Tuning a minibinder against a Pseudomonas DUF3077 protein

The binder covered a patch of helices and a neighbouring strand on a DUF3077 domain-containing protein from Pseudomonas. That surface mixed polar side chains with exposed aromatic and aliphatic ones. All the structures and outcomes here are model-based predictions, and none has been tested experimentally.

Target sequence: MNRLPSTETAAVPFTDGLFSVCPGADVSDALEHASNILGCMHELTITVSESERPGVEVFAIQYLNEMAKALVDSAVQGMLARGRGR

Starting binder, 94 residues: GLTAEERRRTRRLLRAVIAGLKEAYEAEGGDLPAALDRLIEELEEAPEDEDDRRARLYLAAAMARAFFPDSERAREALEELRRNPPPDDLFEIV

Predicted structure:
Amino acid sequence: MNRLPSTETAAVPFTDGLFSVCPGADVSDALEHASNILGCMHELTITVSESERPGVEVFAIQYLNEMAKALVDSAVQGMLARGRGR
Amino acid sequence: GLTAEERRRTRRLLRAVIAGLKEAYEAEGGDLPAALDRLIEELEEAPEDEDDRRARLYLAAAMARAFFPDSERAREALEELRRNPPPDDLFEIV
């Protein structure tokens, strides 16, 4: 075997199918992006916890969560699909 | 994987969009749908830094479309972004 092919993302629709994670990307890239989005969400939750009035940060956290979850699901589905393709 | 520079750009992007949304939210008296429409319009009117602006516009329009399906401004922005997407995107508009 020369080099094992990388595991690729699966298409994962989110937000009622309006958006999708692109298939065929490197799973590790998708997971790194998800990790970065989760870091941004963490900053926003700190801001919310320090605020007397929650504002747009909660709304943004909600959408960022959809993005990060879709990336993780895409990576998991890609790894499962690779295993099944045997 | 993501380079350190790509991670910093993503964080700057998100912070800029949220800051702009906060300003629009206050300007619109706490009306979130109106604030998102205002932010989208502002991003469409500033053509400089085209790639960065498109990425910000994408995020603002995506949030608006996700939570306010009747936003015509968000729908129109996403139609244009589908034809001319921001670079280096793990996401697509269906």
């Amino acid at each position: 075997m020369n080099r094992l092919p990388s595991t690729e993302t699966a298409a994962v629709p989110f937000t009622d199918g309006l958006f999708s994670v692109c298939p065929g990307a490197d799973v590790s890239d998708a997971l790194e992006h998800a990790s970065n989005i989760l870091g941004c969400m963490h900053e926003l939750t700190i801001t919310v916890s320090e605020s007397e009035r929650p504002g747009v940060e909660v709304f943004a956290i909600q959408y960022l969560n959809e993005m990060a979850k879709a990336l993780v699901d895409s990576a998991v589905q890609g790894m499962l699909a690779r295993g099944r393709g045997r | 994987g993501l380079t350190a520079e790509e991670r910093r750009r993503t964080r700057r992007l998100l912070r800029a969009v949220i800051a702009g949304l906060k300003e629009a939210y206050e300007a619109e008296g706490g009306d979130l749908p109106a604030a998102l429409d205002r932010l989208i319009e502002e991003l469409e009117e500033a053509p400089e830094d085209e790639d960065d602006r498109r990425a910000r516009l994408y995020l603002a329009a995506a949030m608006a479309r996700a939570f306010f399906p009747d936003s015509e401004r968000a729908r129109e922005a996403l139609e244009e972004l589908r034809r001319n997407p921001p670079p280096d995107d793990l996401f697509e508009i269906v």

The binder's first helix ran from the target's Glu32, His33 and Asn36, past Cys40 and Glu43, to Val56. Its third helix lay against the target's Phe19, Phe59 and Tyr63, and its tail paired as a strand with the target's Leu18 to Cys22. Each variant was made from the current lead, initially the starting binder, and judged against it.

After Glu92→Arg and Ile93→Thr, the binder was predicted to hold the target more loosely. Both sat in the tail strand. Arg92 kept the backbone hydrogen bond to the target's Ser20 but stopped packing against that residue, while Thr93 still touched the target's Phe19. A smaller, polar threonine may cover that ring less well than isoleucine, though either change could have been responsible.

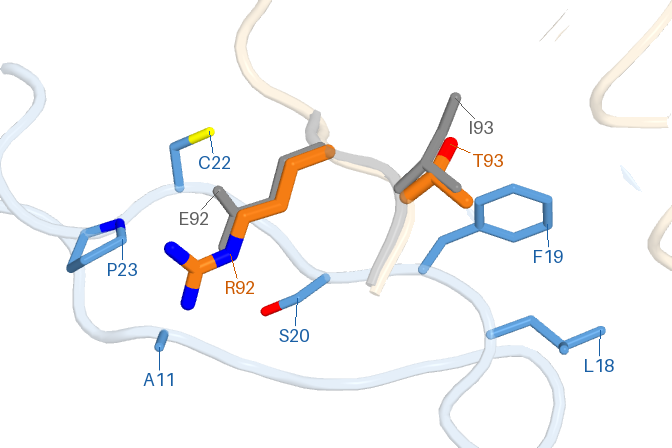
Glu92→Arg and Ile93→Thr near the target's Phe19, Ser20 and Cys22, with old side chains gray, new ones orange and target residues blue. These views use one predicted model apiece and draw its polar contacts as dashes; the discussion ignores those that don't recur across predictions.

The predicted effect of Leu2→Gly with Phe91→Leu was a large reduction in binding. Leu2, in the opening loop, had rested on the target's Glu32 and His33. Phe91, in the tail, had filled a hydrophobic pocket formed by the target's Phe14, Val21, Met67 and Leu71. The variant could not be placed reliably on the target, perhaps because nonpolar bulk was gone from both ends.

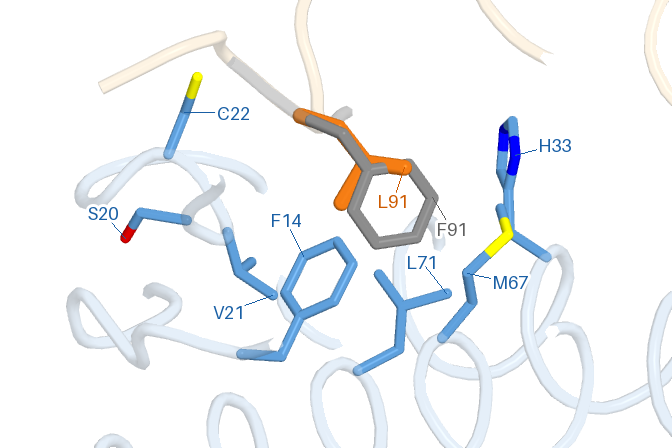
Phe91→Leu among the target's Phe14, Val21, Met67 and Leu71.

Arg11→Val and Leu36→Met together were expected to lower affinity sharply. From the first helix, Arg11 had hydrogen-bonded to the target's Asn36 and formed a salt bridge with its Glu43. Valine can do neither, and only grazed the target's Cys40. In the second helix, Met36 met the target's Phe59 as leucine had, which made position 11 the likelier cause.

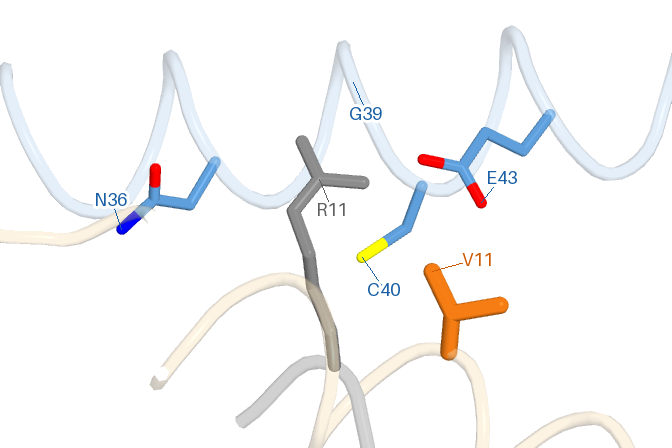
Arg11→Val beside the target's Asn36, Cys40 and Glu43.

Introducing Leu32→Arg and Leu90→Pro raised predicted binding, and this variant became the current lead. Arg32, in the second helix, still lay against the target's Phe59. Pro90, just before the tail strand, kept the backbone hydrogen bond to the target's Cys22 and the contact with His33, but gave up Ala30 and Leu71. The binder's opening residues also gained backbone hydrogen bonds to the target's Ser28 and Asp29. Proline restricts the backbone, so it may have helped set the tail in position for pairing.

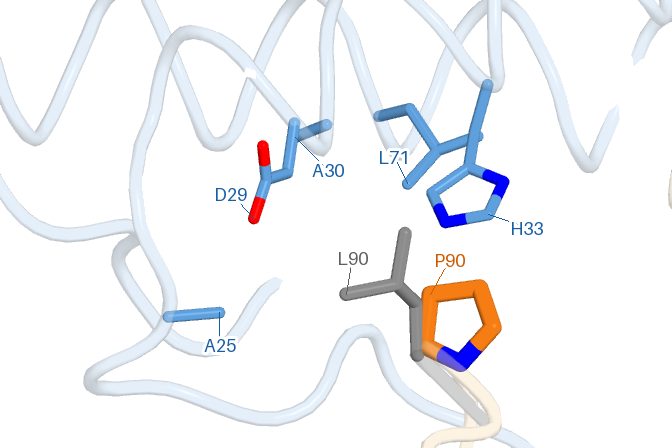
Leu90→Pro near the target's Ala30, His33 and Leu71.

The next change was Arg32→Met, and the modelled hold was neither tighter nor looser, so arginine stayed. Methionine kept the contact with the target's Phe59 and added Val56, while the opening loop lost its new bonds. A charge at position 32 therefore seemed unnecessary, which pointed indirectly to Pro90 as the source of the earlier gain.

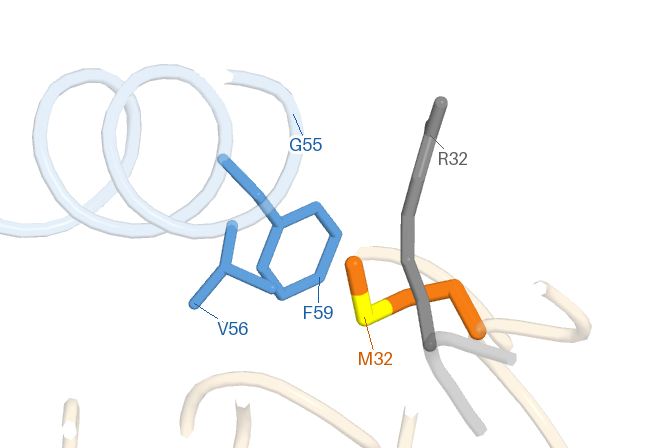
Arg32→Met beside the target's Val56 and Phe59.

With Phe67→Ile and Pro90→Ser, the variant was computed to bind more weakly than the current lead. Phe67, in the third helix, had spanned the target's Phe59, Gln62 and Tyr63, whereas isoleucine reached only Phe59. Ser90 kept the backbone bond to the target's Cys22 but lost His33. A smaller hydrophobic face and a floppier tail were both plausible costs.

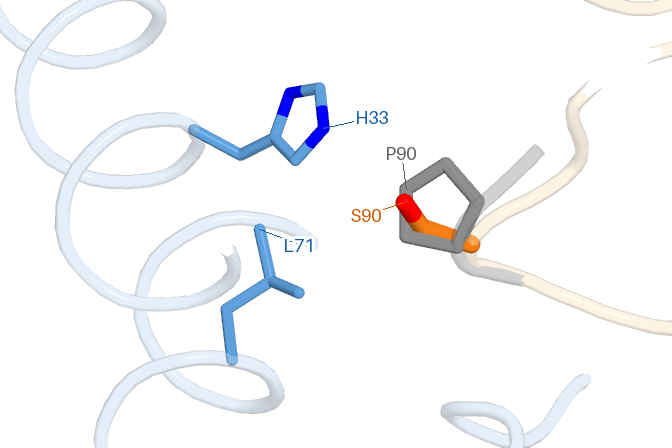
Pro90→Ser near the target's His33 and Leu71.

After Pro90→Arg and Glu92→Asp, the modelled grip was far looser, and no trustworthy bound arrangement emerged. Both positions had made backbone hydrogen bonds to the target's strand, at Cys22 and Ser20 respectively. Arginine lacks proline's rigidity and aspartate is a poor strand former, so the pairing may have suffered.

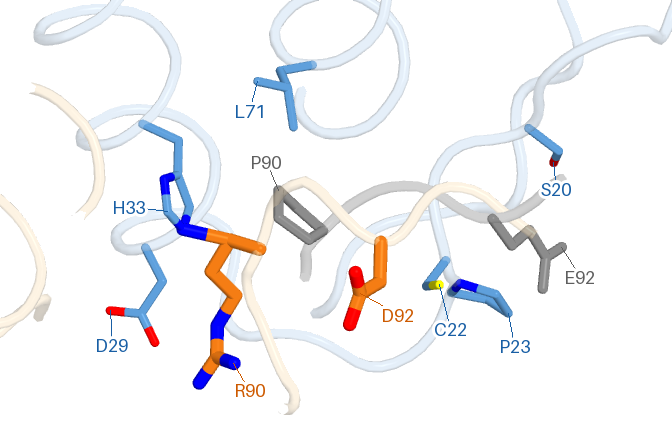
Pro90→Arg and Glu92→Asp near the target's Ser20, Cys22 and His33.

The effect of Arg11→Phe alone was a reduction in predicted binding. The ring lay across the target's Gly39, Cys40 and Glu43, but the salt bridge to Glu43 was gone, as was the one from the binder's Arg7 to the target's Glu32. Extra nonpolar contact apparently could not replace a charged side chain on this polar stretch.

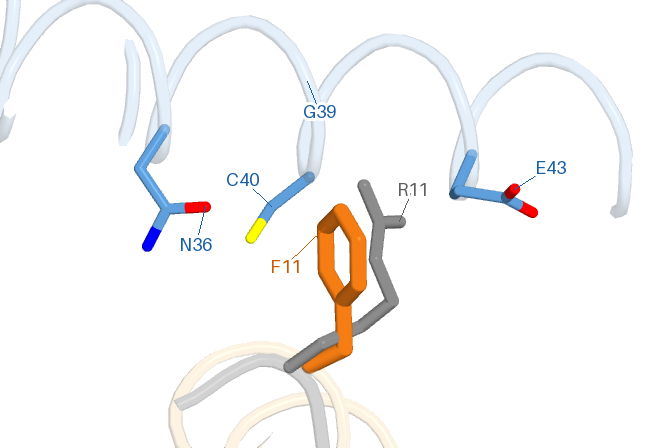
Arg11→Phe near the target's Gly39, Cys40 and Glu43, with the old binder laid onto the new pose.

Phe67→Val with Phe91→Leu was expected to lower affinity greatly. The binder lost both the ring that lay on the target's Phe59 and Tyr63 and the ring in the pocket beside Phe14, and its position on the target became uncertain. The smaller replacements probably left too much hydrophobic surface uncovered.

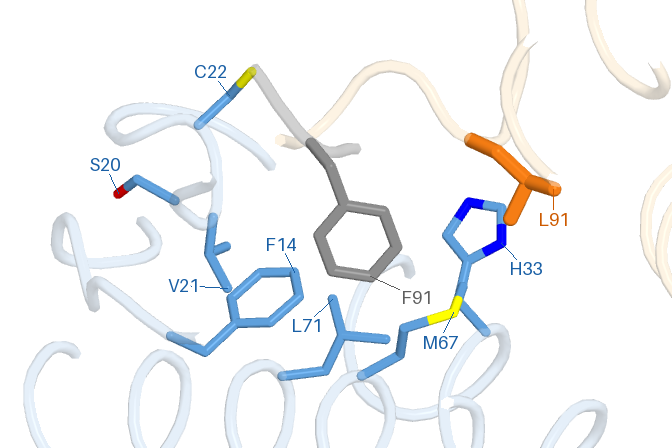
Phe91→Leu among the target's Phe14, Val21, Met67 and Leu71, with the variant laid onto the earlier design's pose.

Introducing Leu2→Asn and Phe67→Trp left predicted binding about the same, and the pair was not kept. Asn2 made no lasting contact, and the binder's Gly1 let go of the target's Ser28 and Asp29. Trp67 lost the target's Gln62 but still covered Phe59 and Tyr63. Unless the changes offset each other, the opening loop mattered little and another aromatic could serve at position 67.

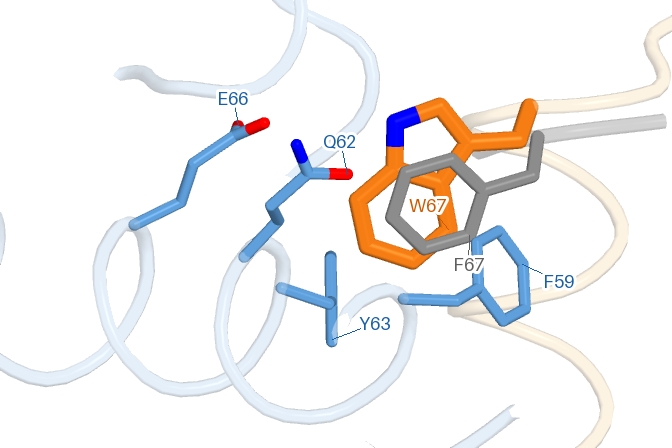
Phe67→Trp beside the target's Phe59, Gln62 and Tyr63.

Next came Leu2→Tyr and Arg7→Lys, with no real shift in the computed hold, so the current lead stood. Tyr2 kept leucine's packing and added hydrogen bonds to the target's His33 and Asn36. Lys7, in the first helix, gave up the salt bridge to the target's Glu32 and met Asn36 instead. The gains and losses may simply have balanced.

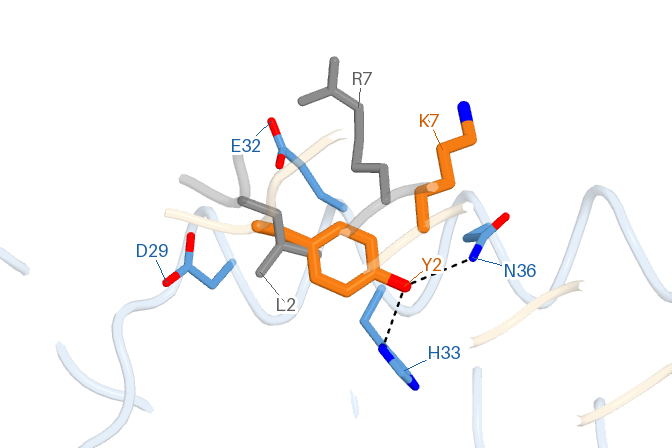
Leu2→Tyr and Arg7→Lys near the target's Asp29, Glu32, His33 and Asn36.

With Tyr58→Trp and Ala62→Ser, the variant was predicted to bind more tightly, and it became the current lead. Both changes sat in the third helix. Trp58 offered a broader ring to the target's Phe19, which the binder's Arg65 now touched too. Ser62 kept alanine's packing on the target's Phe19 and Tyr63 and added a hydrogen bond to Tyr63. Serine is small enough for a close fit and can pair with a tyrosine hydroxyl, though the credit could belong to either change.

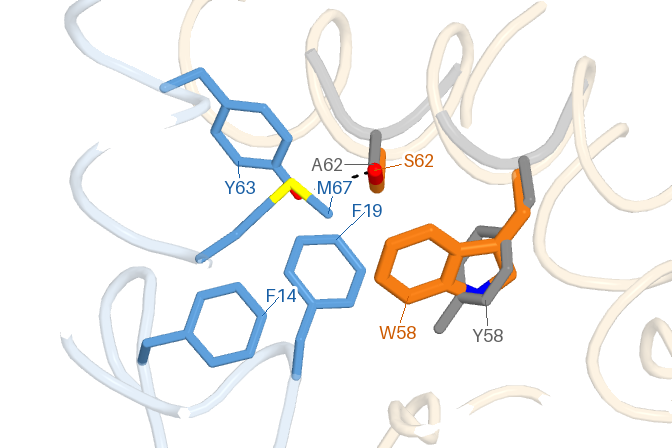
Tyr58→Trp and Ala62→Ser beside the target's Phe19 and Tyr63.

After Glu44→Ala, the binder held on about as tightly as the current lead in the model, and the change was dropped. This second-helix position had no persistent contact with the target before or after, which probably explains the indifference.

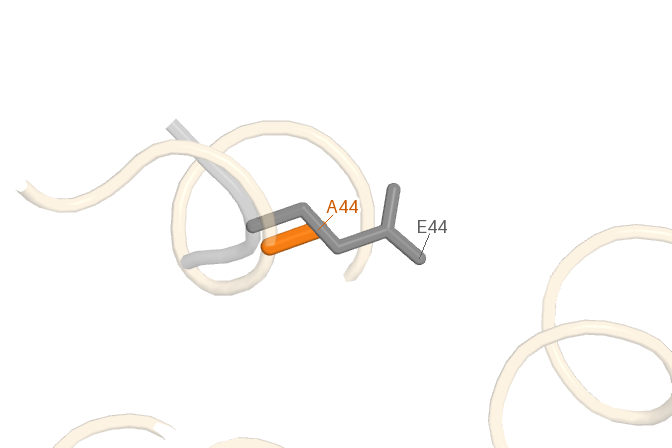
Glu44→Ala, with no target residue close enough to be drawn.

The effect of Arg11→Leu with Leu21→Arg was a steep fall in predicted binding. In the current lead, Arg11 only brushed the target's Asn36; leucine packed against Cys40 instead, and the binder's Arg7 again lost its salt bridge. Further along the first helix, Arg21 still touched the target's Val56, but brought a charge to a nonpolar spot. That mismatch, or the loss of positive charge near the target's Glu43, may have been the cost.

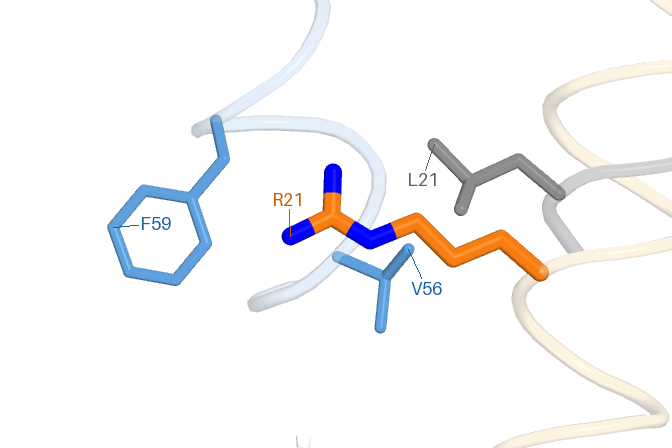
Leu21→Arg beside the target's Val56 and Phe59.

Leu2→Phe and Phe91→Leu were expected to cut affinity heavily. Phe2 kept leucine's packing on the target's Asp29, Glu32 and His33, though not the backbone bond to Glu32. Leu91 still touched the target's Phe14, Val21 and Leu71 but fell short of Met67. Since position 2 had tolerated quite different side chains, an underfilled pocket was the likelier explanation.

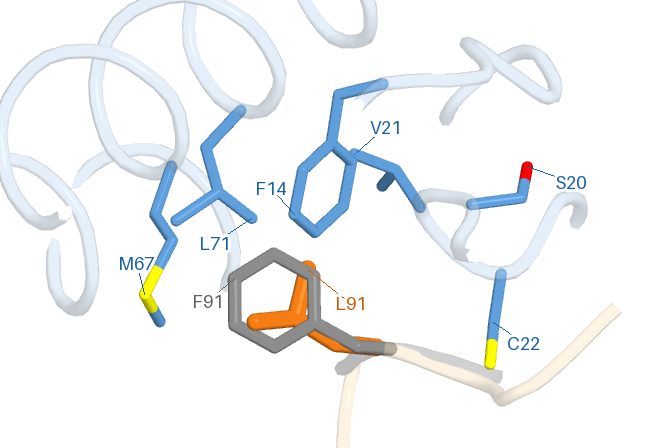
Phe91→Leu in the pocket lined by the target's Phe14, Val21, Met67 and Leu71.

Introducing Leu21→Thr and Phe91→Val lowered predicted binding by a wide margin. Thr21 stayed on the target's Val56, with less nonpolar surface to offer. Val91 retained the target's Phe14 and Met67 but lost Val21 and Leu71, suggesting again that a smaller side chain could not span the pocket.

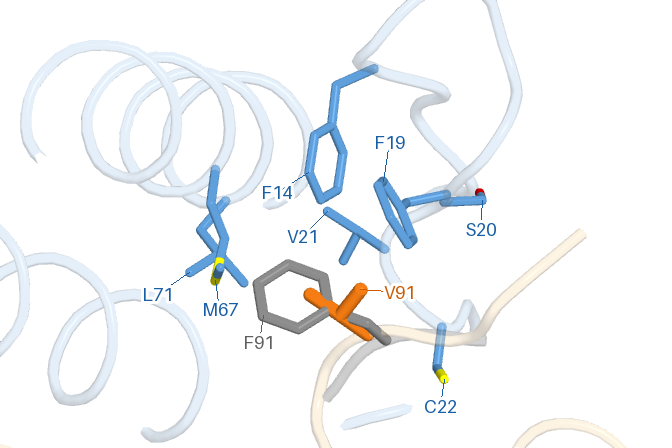
Phe91→Val among the target's Phe14, Val21, Met67 and Leu71.

The changes Phe67→Trp and Phe91→Val gave a much looser modelled hold. Trp67 touched the target's Phe59 and Gln62, this time missing Tyr63, and Val91 again failed to reach Val21 and Leu71. Tryptophan at position 67 had appeared in a neutral variant, so suspicion fell mainly on the valine.

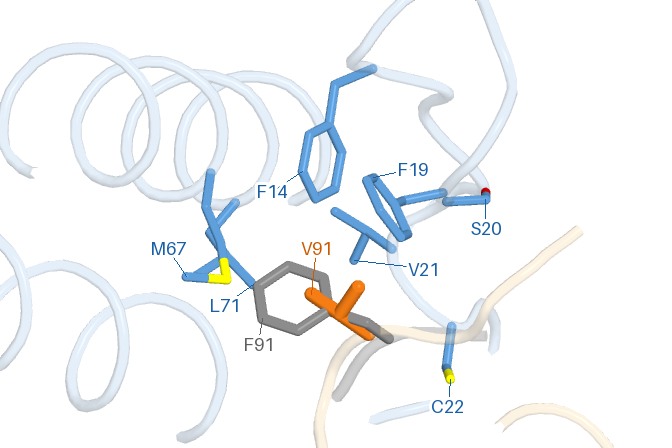
Phe91→Val near the target's Phe14, Phe19, Val21 and Leu71.

With Leu2→Arg and Ser62→Gly, the variant was computed to bind far more weakly than the current lead. Arg2 traded leucine's packing for a hydrogen bond to the target's His33. Gly62 lost the hydrogen bond to the target's Tyr63 and scarcely met that ring or Phe19. Glycine also tends to destabilize helices, making it the more probable cause, although it was not tried alone.

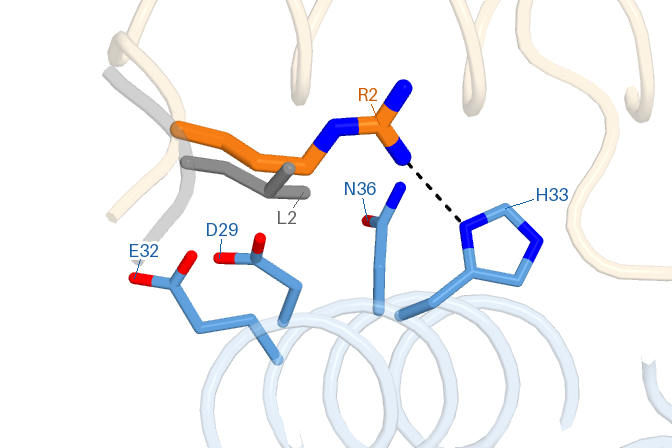
Leu2→Arg near the target's Asp29, Glu32 and His33.

After Thr10→Glu, the binder was predicted to hold the target more tightly, and this variant became the current lead. From the first helix, threonine had only packed against the target's Asn36. The longer glutamate reached both His33 and Asn36, packing on and hydrogen-bonding to each. Both can donate hydrogen bonds to a carboxylate, which probably explains the gain from this single change.

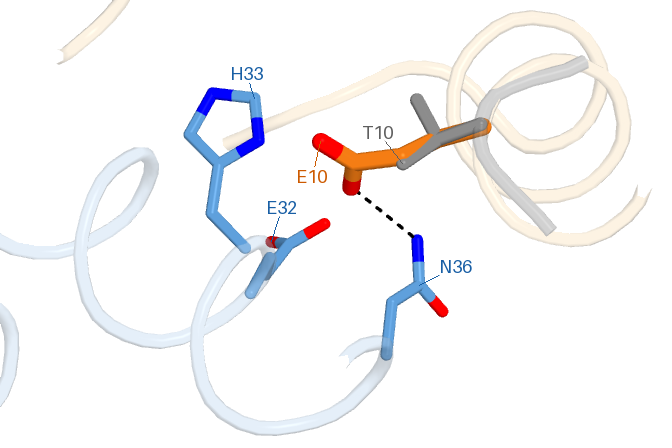
Thr10→Glu beside the target's Glu32, His33 and Asn36.

The best design overall thus carried Thr10→Glu, Leu32→Arg, Tyr58→Trp, Ala62→Ser and Leu90→Pro. It was predicted to bind far better than the starting binder, with a confidently modelled interface.

Final binder: GLTAEERRRERRLLRAVIAGLKEAYEAEGGDRPAALDRLIEELEEAPEDEDDRRARLWLAASMARAFFPDSERAREALEELRRNPPPDDPFEIV

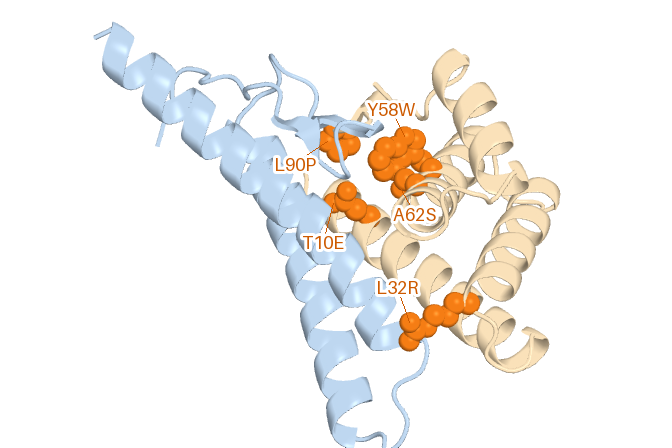
The whole final complex, with the target pale blue, the binder pale orange and side chains that differ from the start as orange spheres.

For this target, the predictions favor a binder that pairs with the exposed strand and covers the hydrophobic surface beside it. They most consistently favor phenylalanine at binder position 91, in the pocket of the target's Phe14, Val21, Met67 and Leu71. It was never changed alone, but every variant with leucine or valine there fared far worse. Nearby, they favor Pro90, with Glu92 and Ile93 left in place. In the third helix they favor an aromatic at 67 against the target's Phe59, and Trp58 together with a small, hydrogen-bonding Ser62 against the target's Phe19 and Tyr63.

On the binder's first helix, the predictions favor Glu10 facing the target's His33 and Asn36, arginine at 11, and a nonpolar Leu21 on the target's Val56. Binder positions 2, 32 and 44 looked more forgiving. The choices to avoid, judging mostly from paired changes, are smaller aliphatic residues at 67 or 91, glycine at 62, a polar or charged residue at 21, and a hydrophobic one at 11.